# Side-chain substitutions in a minibinder against a short-chain dehydrogenase/reductase

The starting design is a 69-residue minibinder that lays its third strand along a target strand and its helix against a target helix. The target is an oxidoreductase of the short-chain dehydrogenase/reductase family from the Terrabacteria group.

Target sequence: MTDKGTALITGSYGGLGTCFTDIHAASGGGLILVGRSQRKLEEQAEKVGREYGVQVHTIAADLSDPSAAAMIYDTCKSHGWTVNYLINNVGFGGQGISPGKGPWSRTCP

Starting binder: MKVKRYIEVLDFNDGTYYKEPVEVEEKDIKSLKNISVYKDGKLKAILKNVIKKEREKAKEIVKKILYEN

Predicted starting complex, target first:
Amino acid sequence: MTDKGTALITGSYGGLGTCFTDIHAASGGGLILVGRSQRKLEEQAEKVGREYGVQVHTIAADLSDPSAAAMIYDTCKSHGWTVNYLINNVGFGGQGISPGKGPWSRTCP
Amino acid sequence: MKVKRYIEVLDFNDGTYYKEPVEVEEKDIKSLKNISVYKDGKLKAILKNVIKKEREKAKEIVKKILYEN
């Protein structure tokens, strides 16, 4: 069940982020986990990948940095990762990701 | 001490607005945040005044909006 699309989840290892990660992984979809600590992201990715059998990628980013959204977008683009779901649990530069502009529709203010 | 608070939900699938009641510890109300969720580039919902330690209601709302249309 790997055909449900990929979710990018910010704040993925926090309390709510863990819940959202598990919901998407249980549906069979892949994940891109975003947070400040690469170590916590890798621990989460290993656990989720083992438990649900889905592809899990990580992006370490400081989401208080207004340039973080562009870096995350560029990372996904360079790897050919399509993001089908965006759960903006921790905002980029304060307000979170806006869908109205750009290929993210998911990375604009 | 528990108090009654509300998560505000803007559901863009049908254009509705509603409030979901939650009971939380008074000390936890300082940890509010907003969550937005998108599917295929379209904004599906904004949840306002989500309390970080109250997880079940926010989880249920997001699951319904994104996965259970």

Binder Ser36, Tyr38 and Asp40 form backbone hydrogen bonds with target Asn88, Leu86 and Asn84, respectively. On the binder helix, Arg55, Lys59, Val62, Lys63 and Tyr67 follow the target surface from Gly15 to His24, while Leu66 rests against target Tyr85 and Ile87.

All structures here are computed, so every effect on binding is a prediction, not a measurement. Each trial modifies the incumbent, the best binder so far, and is compared with it.

## Trial 1: K33N, S36A, K39Y

These three strand substitutions weaken the modelled interaction. Binder Asn33 still hydrogen-bonds to target Asn89, though no longer to its backbone, and Ala36 lacks the hydroxyl that bonded to target Asn88. Tyr39 adds contact with target Asn84, but binder Asp40 loses its side-chain bond there. The polar losses may outweigh new backbone pairing with target Val90 and Phe92.

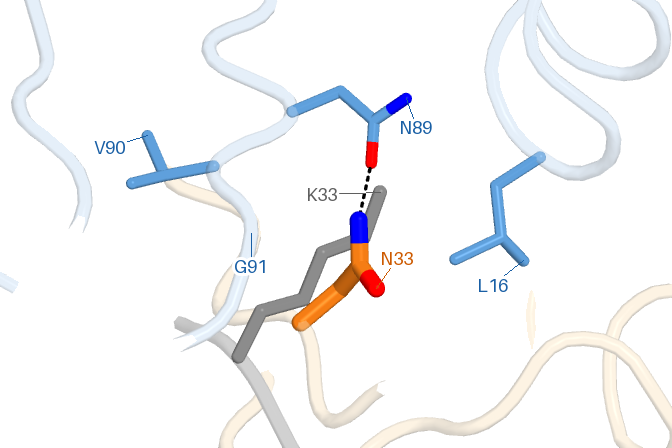
K33N beside target Leu16, Asn89, Val90 and Gly91, with the old side chain gray, the new one orange and target residues blue. Throughout, dashed lines are the polar contacts of just the one model drawn; only those that persist from model to model count as bonds in the text.

## Trial 2: D40N

D40N is predicted to be tolerated, and the incumbent stays. In the loop after the strand, the binder's new amide keeps the backbone and side-chain hydrogen bonds to target Asn84, suggesting that the charge is dispensable.

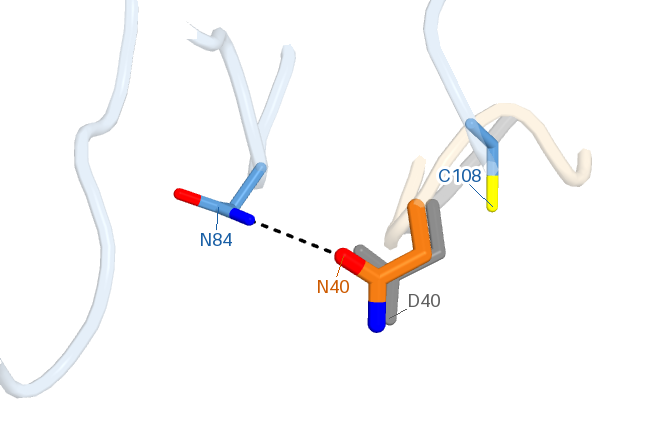
D40N with target Asn84 and Cys108.

## Trial 3: V37A

V37A brings a predicted gain and becomes the incumbent. Valine sat against target Ile87, whereas alanine only grazes Leu86 and Ile87. Binder Lys33 exchanges its hydrogen bonds to target Asn89 for contact with Leu16 and Val90, and binder Leu32 pairs with the backbone of target Phe92. The smaller side chain may let the strand settle differently.

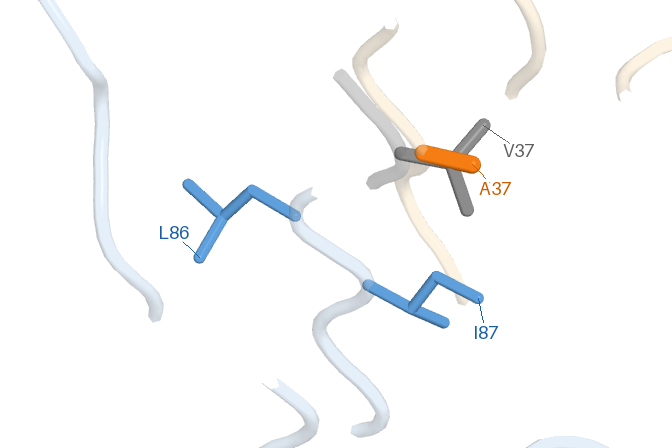
V37A with target Leu86 and Ile87.

## Trial 4: D40N, G41H, L66I

This combination is predicted to be severely damaging. No reliable binding arrangement emerges, so new contacts cannot be read. Since D40N alone was neutral earlier, suspicion falls on replacing the binder's flexible Gly41, near target Pro99, or on putting β-branched isoleucine in the helix against target Tyr85 and Ile87.

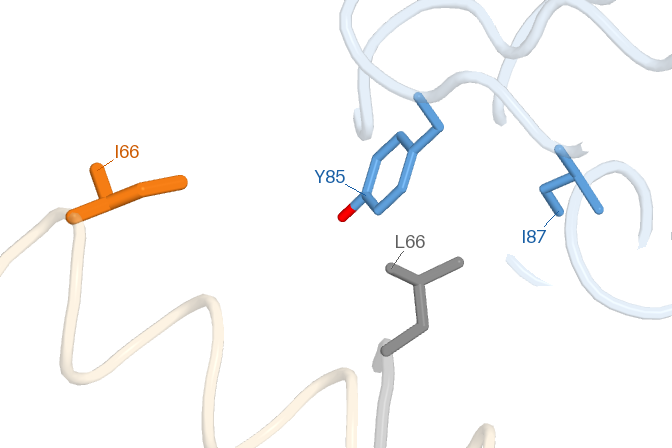
L66I with target Tyr85 and Ile87, the variant superimposed on the earlier design's pose.

## Trial 5: Y38F, K39I, R55L

A large predicted loss follows these substitutions, and the binder's placement becomes uncertain. In the incumbent, Tyr38 contacts target Leu86 and Pro99, Lys39 meets Tyr85, and Arg55 covers Leu16 and Cys19. Each replacement removes a polar group, but their effects cannot be separated.

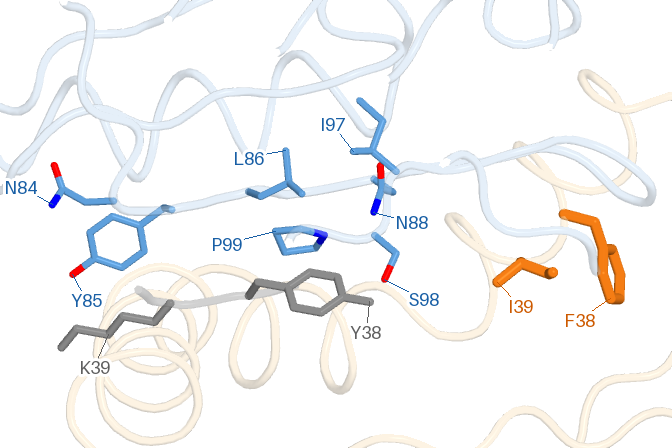
Y38F and K39I, overlaid on the earlier design's pose, with target Asn84, Tyr85, Leu86, Asn88, Ile97, Ser98 and Pro99.

## Trial 6: Y38F, V50L, A58P

The modelled interaction gets much weaker with this set, leaving no dependable pose. Besides losing the Tyr38 hydroxyl, the binder enlarges loop residue Val50, which touches target Leu16. Proline at position 58, near target Leu16 and Phe20, could disrupt the binder helix, although it is not tested alone.

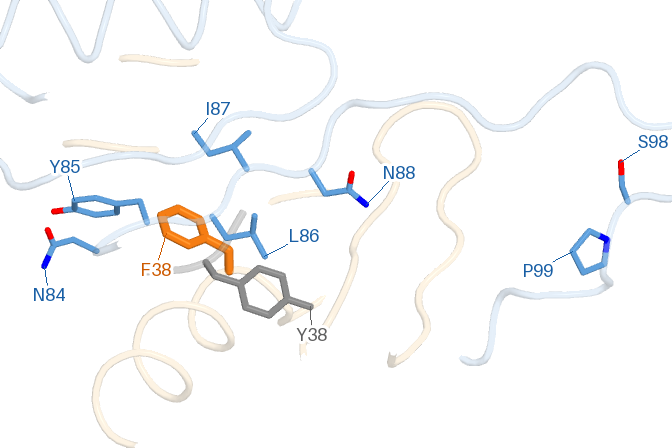
Y38F among target Asn84, Tyr85, Leu86, Ile87, Asn88, Ser98 and Pro99.

## Trial 7: L32F, D40N, Y67D

Together these are predicted to be highly damaging, and the complex cannot be modelled with confidence. Binder Leu32 contributed backbone pairing, which phenylalanine could in principle retain. Y67D is the more drastic change, replacing a ring that contacts target Ile23, His24 and Tyr85 with a short carboxylate.

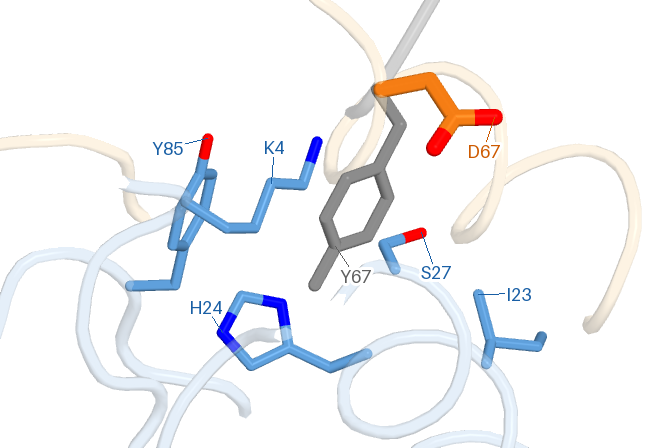
Y67D with target Lys4, Ile23, His24, Ser27 and Tyr85.

## Trial 8: K59Y

On its own, K59Y produces a large predicted loss. The helix lysine lay across target Cys19 and Ile23; tyrosine keeps both and adds Phe20. These contacts do not explain the result, but they show that touching more of the target need not help.

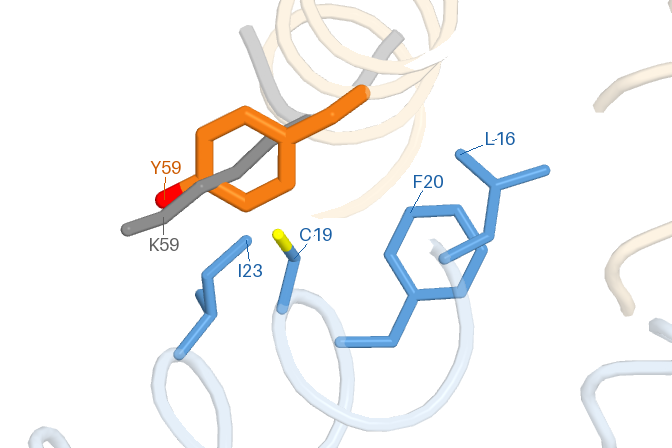
K59Y with target Leu16, Cys19, Phe20 and Ile23.

## Trial 9: K52T, R55S, E56F

With these substitutions the modelled interaction gets weaker. Binder Ser55 only brushes target Leu16 and Cys19, which arginine's long side chain covered. Thr52 remains peripheral and Phe56 finds no lasting partner, so neither appears to compensate.

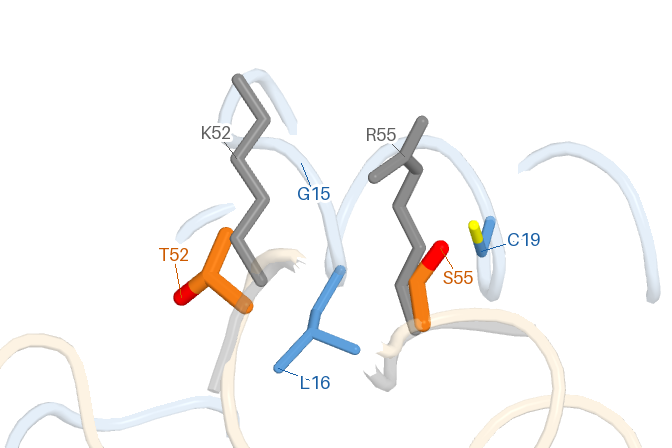
R55S and K52T with target Gly15, Leu16 and Cys19.

## Trial 10: D40N

Now combined with Ala37, D40N leaves the modelled interaction essentially unchanged and is not carried forward. Binder Asn40 again preserves the hydrogen bonding to target Asn84.

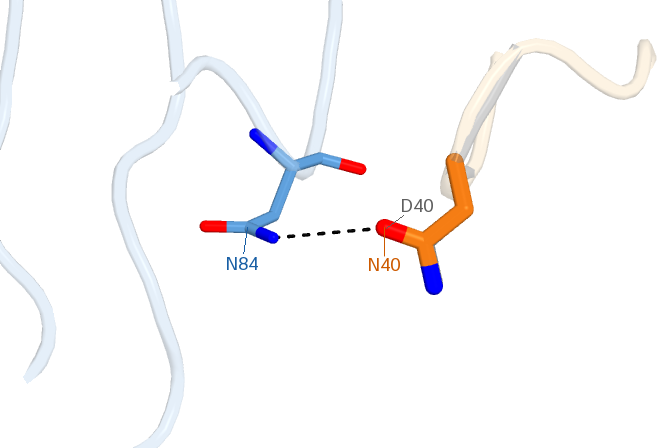
D40N with target Asn84.

## Trial 11: I35N, Y38H, K59M

The predicted loss from this trio is large, and no trustworthy pose results. Binder Asn35 puts a polar amide where isoleucine met target Phe20, a plausible mismatch. However, His38 also alters the ring beside target Leu86 and Pro99, and Met59 removes the charge near target Cys19 and Ile23.

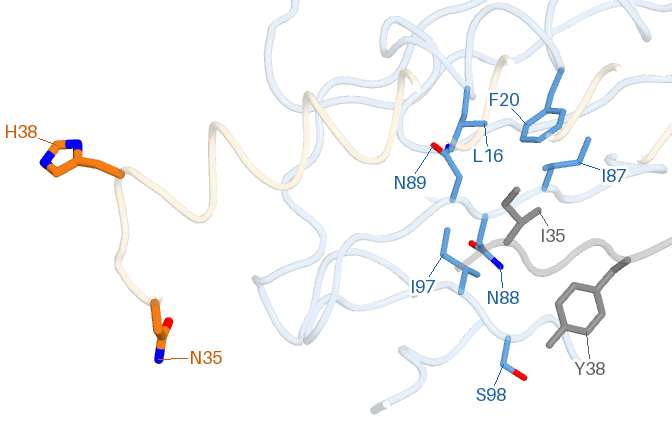
Y38H and I35N, superimposed on the earlier design's pose, with target Leu16, Phe20, Ile87, Asn88, Asn89, Ile97 and Ser98.

## Trial 12: K33Y, N34M, L66M

This set is predicted to be advantageous and becomes the incumbent. Binder Tyr33 keeps lysine's contacts with target Leu16 and Val90 and extends to Gly91. Met34 retains backbone pairing with target Val90 and reaches Pro109. Met66 keeps target Tyr85 but leaves Ile87, which binder Ala37 now contacts, while binder Tyr67 gains target Ser27. Added nonpolar contact along the strand may explain the gain, though no single substitution can be credited.

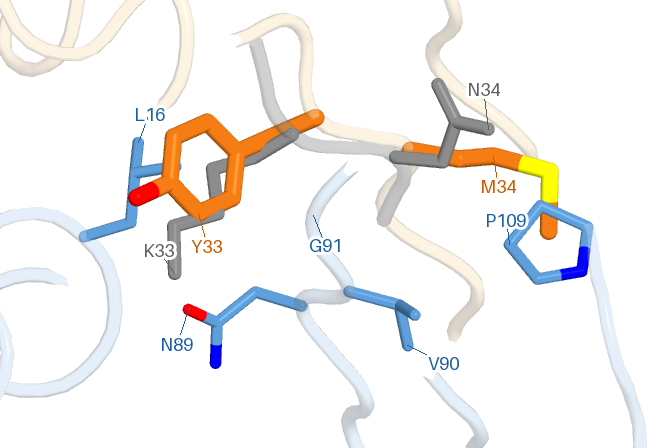
K33Y and N34M with target Leu16, Asn89, Val90, Gly91 and Pro109.

## Trial 13: Y33R, A37I, V50T

These substitutions make the modelled interaction far weaker. Binder Arg33 and Thr50 both lose hold of target Leu16, while the bulkier Ile37 still meets target Ile87. The binder shifts, bringing its Leu10 and Phe12 onto the target but losing contacts with target Pro99 and Pro109. Greater polarity around target Leu16 and crowding at binder position 37 are both possible causes.

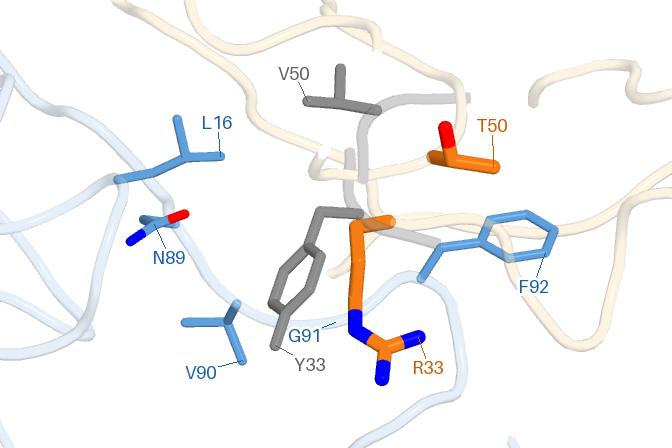
Y33R and V50T with target Leu16, Asn89, Val90, Gly91 and Phe92.

## Trial 14: Y67F

Y67F removes just a hydroxyl, yet the predicted loss is large. Binder Phe67 stays against target Ile23 and Tyr85 but loses contact with Ser27 and His24, including the hydrogen bond to the latter. Binder Ile35, Ala37 and Lys63 also lose contacts, suggesting that this bond helps seat the wider interface.

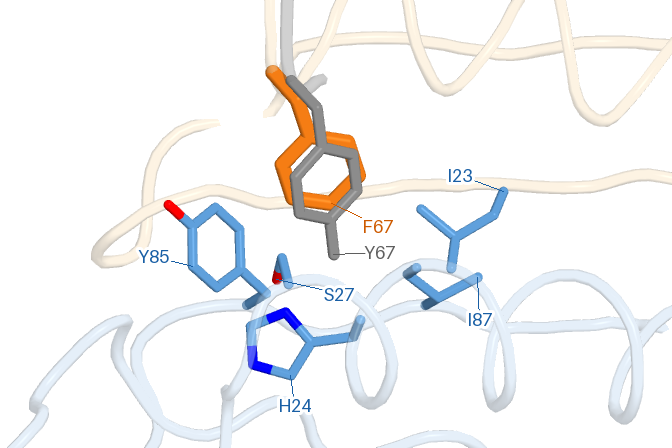
Y67F with target Ile23, His24, Ser27, Tyr85 and Ile87.

## Trial 15: Y67M

Methionine at binder position 67 is predicted to be very damaging, with no well-defined pose. It offers neither the ring that met target Ile23 and Tyr85 nor the hydroxyl for His24, so hydrophobicity alone seems insufficient.

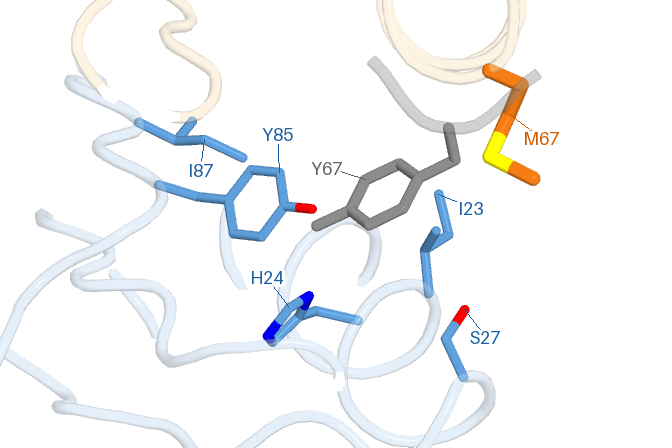
Y67M with target Ile23, His24, Ser27, Tyr85 and Ile87.

## Trial 16: L32N, K52F, Y67E

The modelled interaction weakens sharply with this combination, and the binder's position is unresolved. Binder Leu32 paired with target Phe92 through its backbone, and Lys52 had no persistent contact. Losing Tyr67 could suffice, given the single substitutions there, though the loop changes may contribute.

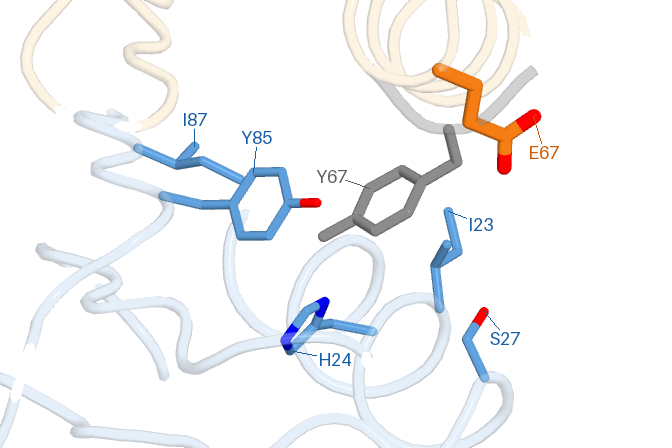
Y67E with target Ile23, His24, Ser27, Tyr85 and Ile87.

## Trial 17: V50A

Shortening binder Val50 to alanine causes a large predicted loss. Contact with target Leu16 disappears, and binder Met34 and Ala37 lose target Pro109 and Ile87, respectively. This loop valine may therefore help steady the strand as well as cover Leu16.

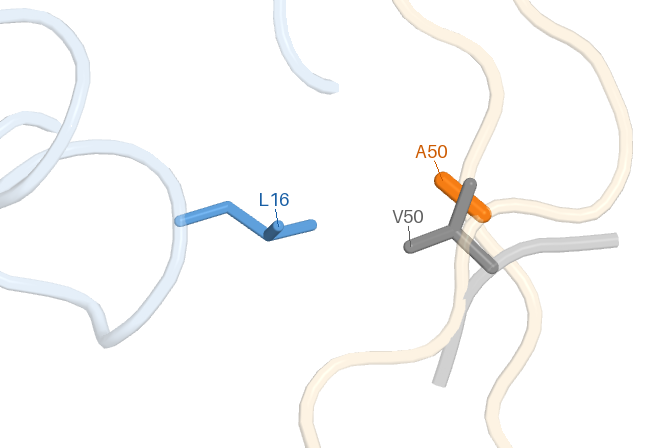
V50A with target Leu16.

## What the target asks of a binder

The best design overall comes from trial 12 and carries K33Y, N34M, V37A and L66M. Its interface is confidently modelled, and its predicted binding is stronger than the starting design's.

Final binder: MKVKRYIEVLDFNDGTYYKEPVEVEEKDIKSLYMISAYKDGKLKAILKNVIKKEREKAKEIVKKIMYEN

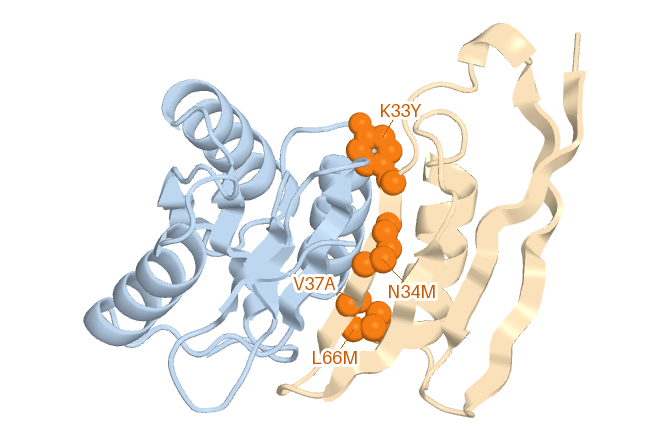
The final complex, with the target pale blue, the binder pale orange and side chains that differ from the start as orange spheres.

The predictions favor a binder strand that pairs with the target backbone from Asn84 to Phe92, with small alanine at position 37 facing target Ile87. Either aspartate or asparagine serves at binder position 40. Tyr33, Met34 and Met66 are favored as a group. Binder Ile35, Ser36, Tyr38 and Arg55 are reasonable to retain, although they are only changed in combinations.

The clearest predicted preferences are for binder Tyr67, whose ring meets target Ile23 and Tyr85 while its hydroxyl bonds to His24, and for nonpolar Val50 against target Leu16. Lysine is preferred to tyrosine at binder position 59. The models argue against removing the Tyr67 hydroxyl, shrinking Val50, or assuming that a larger side chain with more contacts will bind better.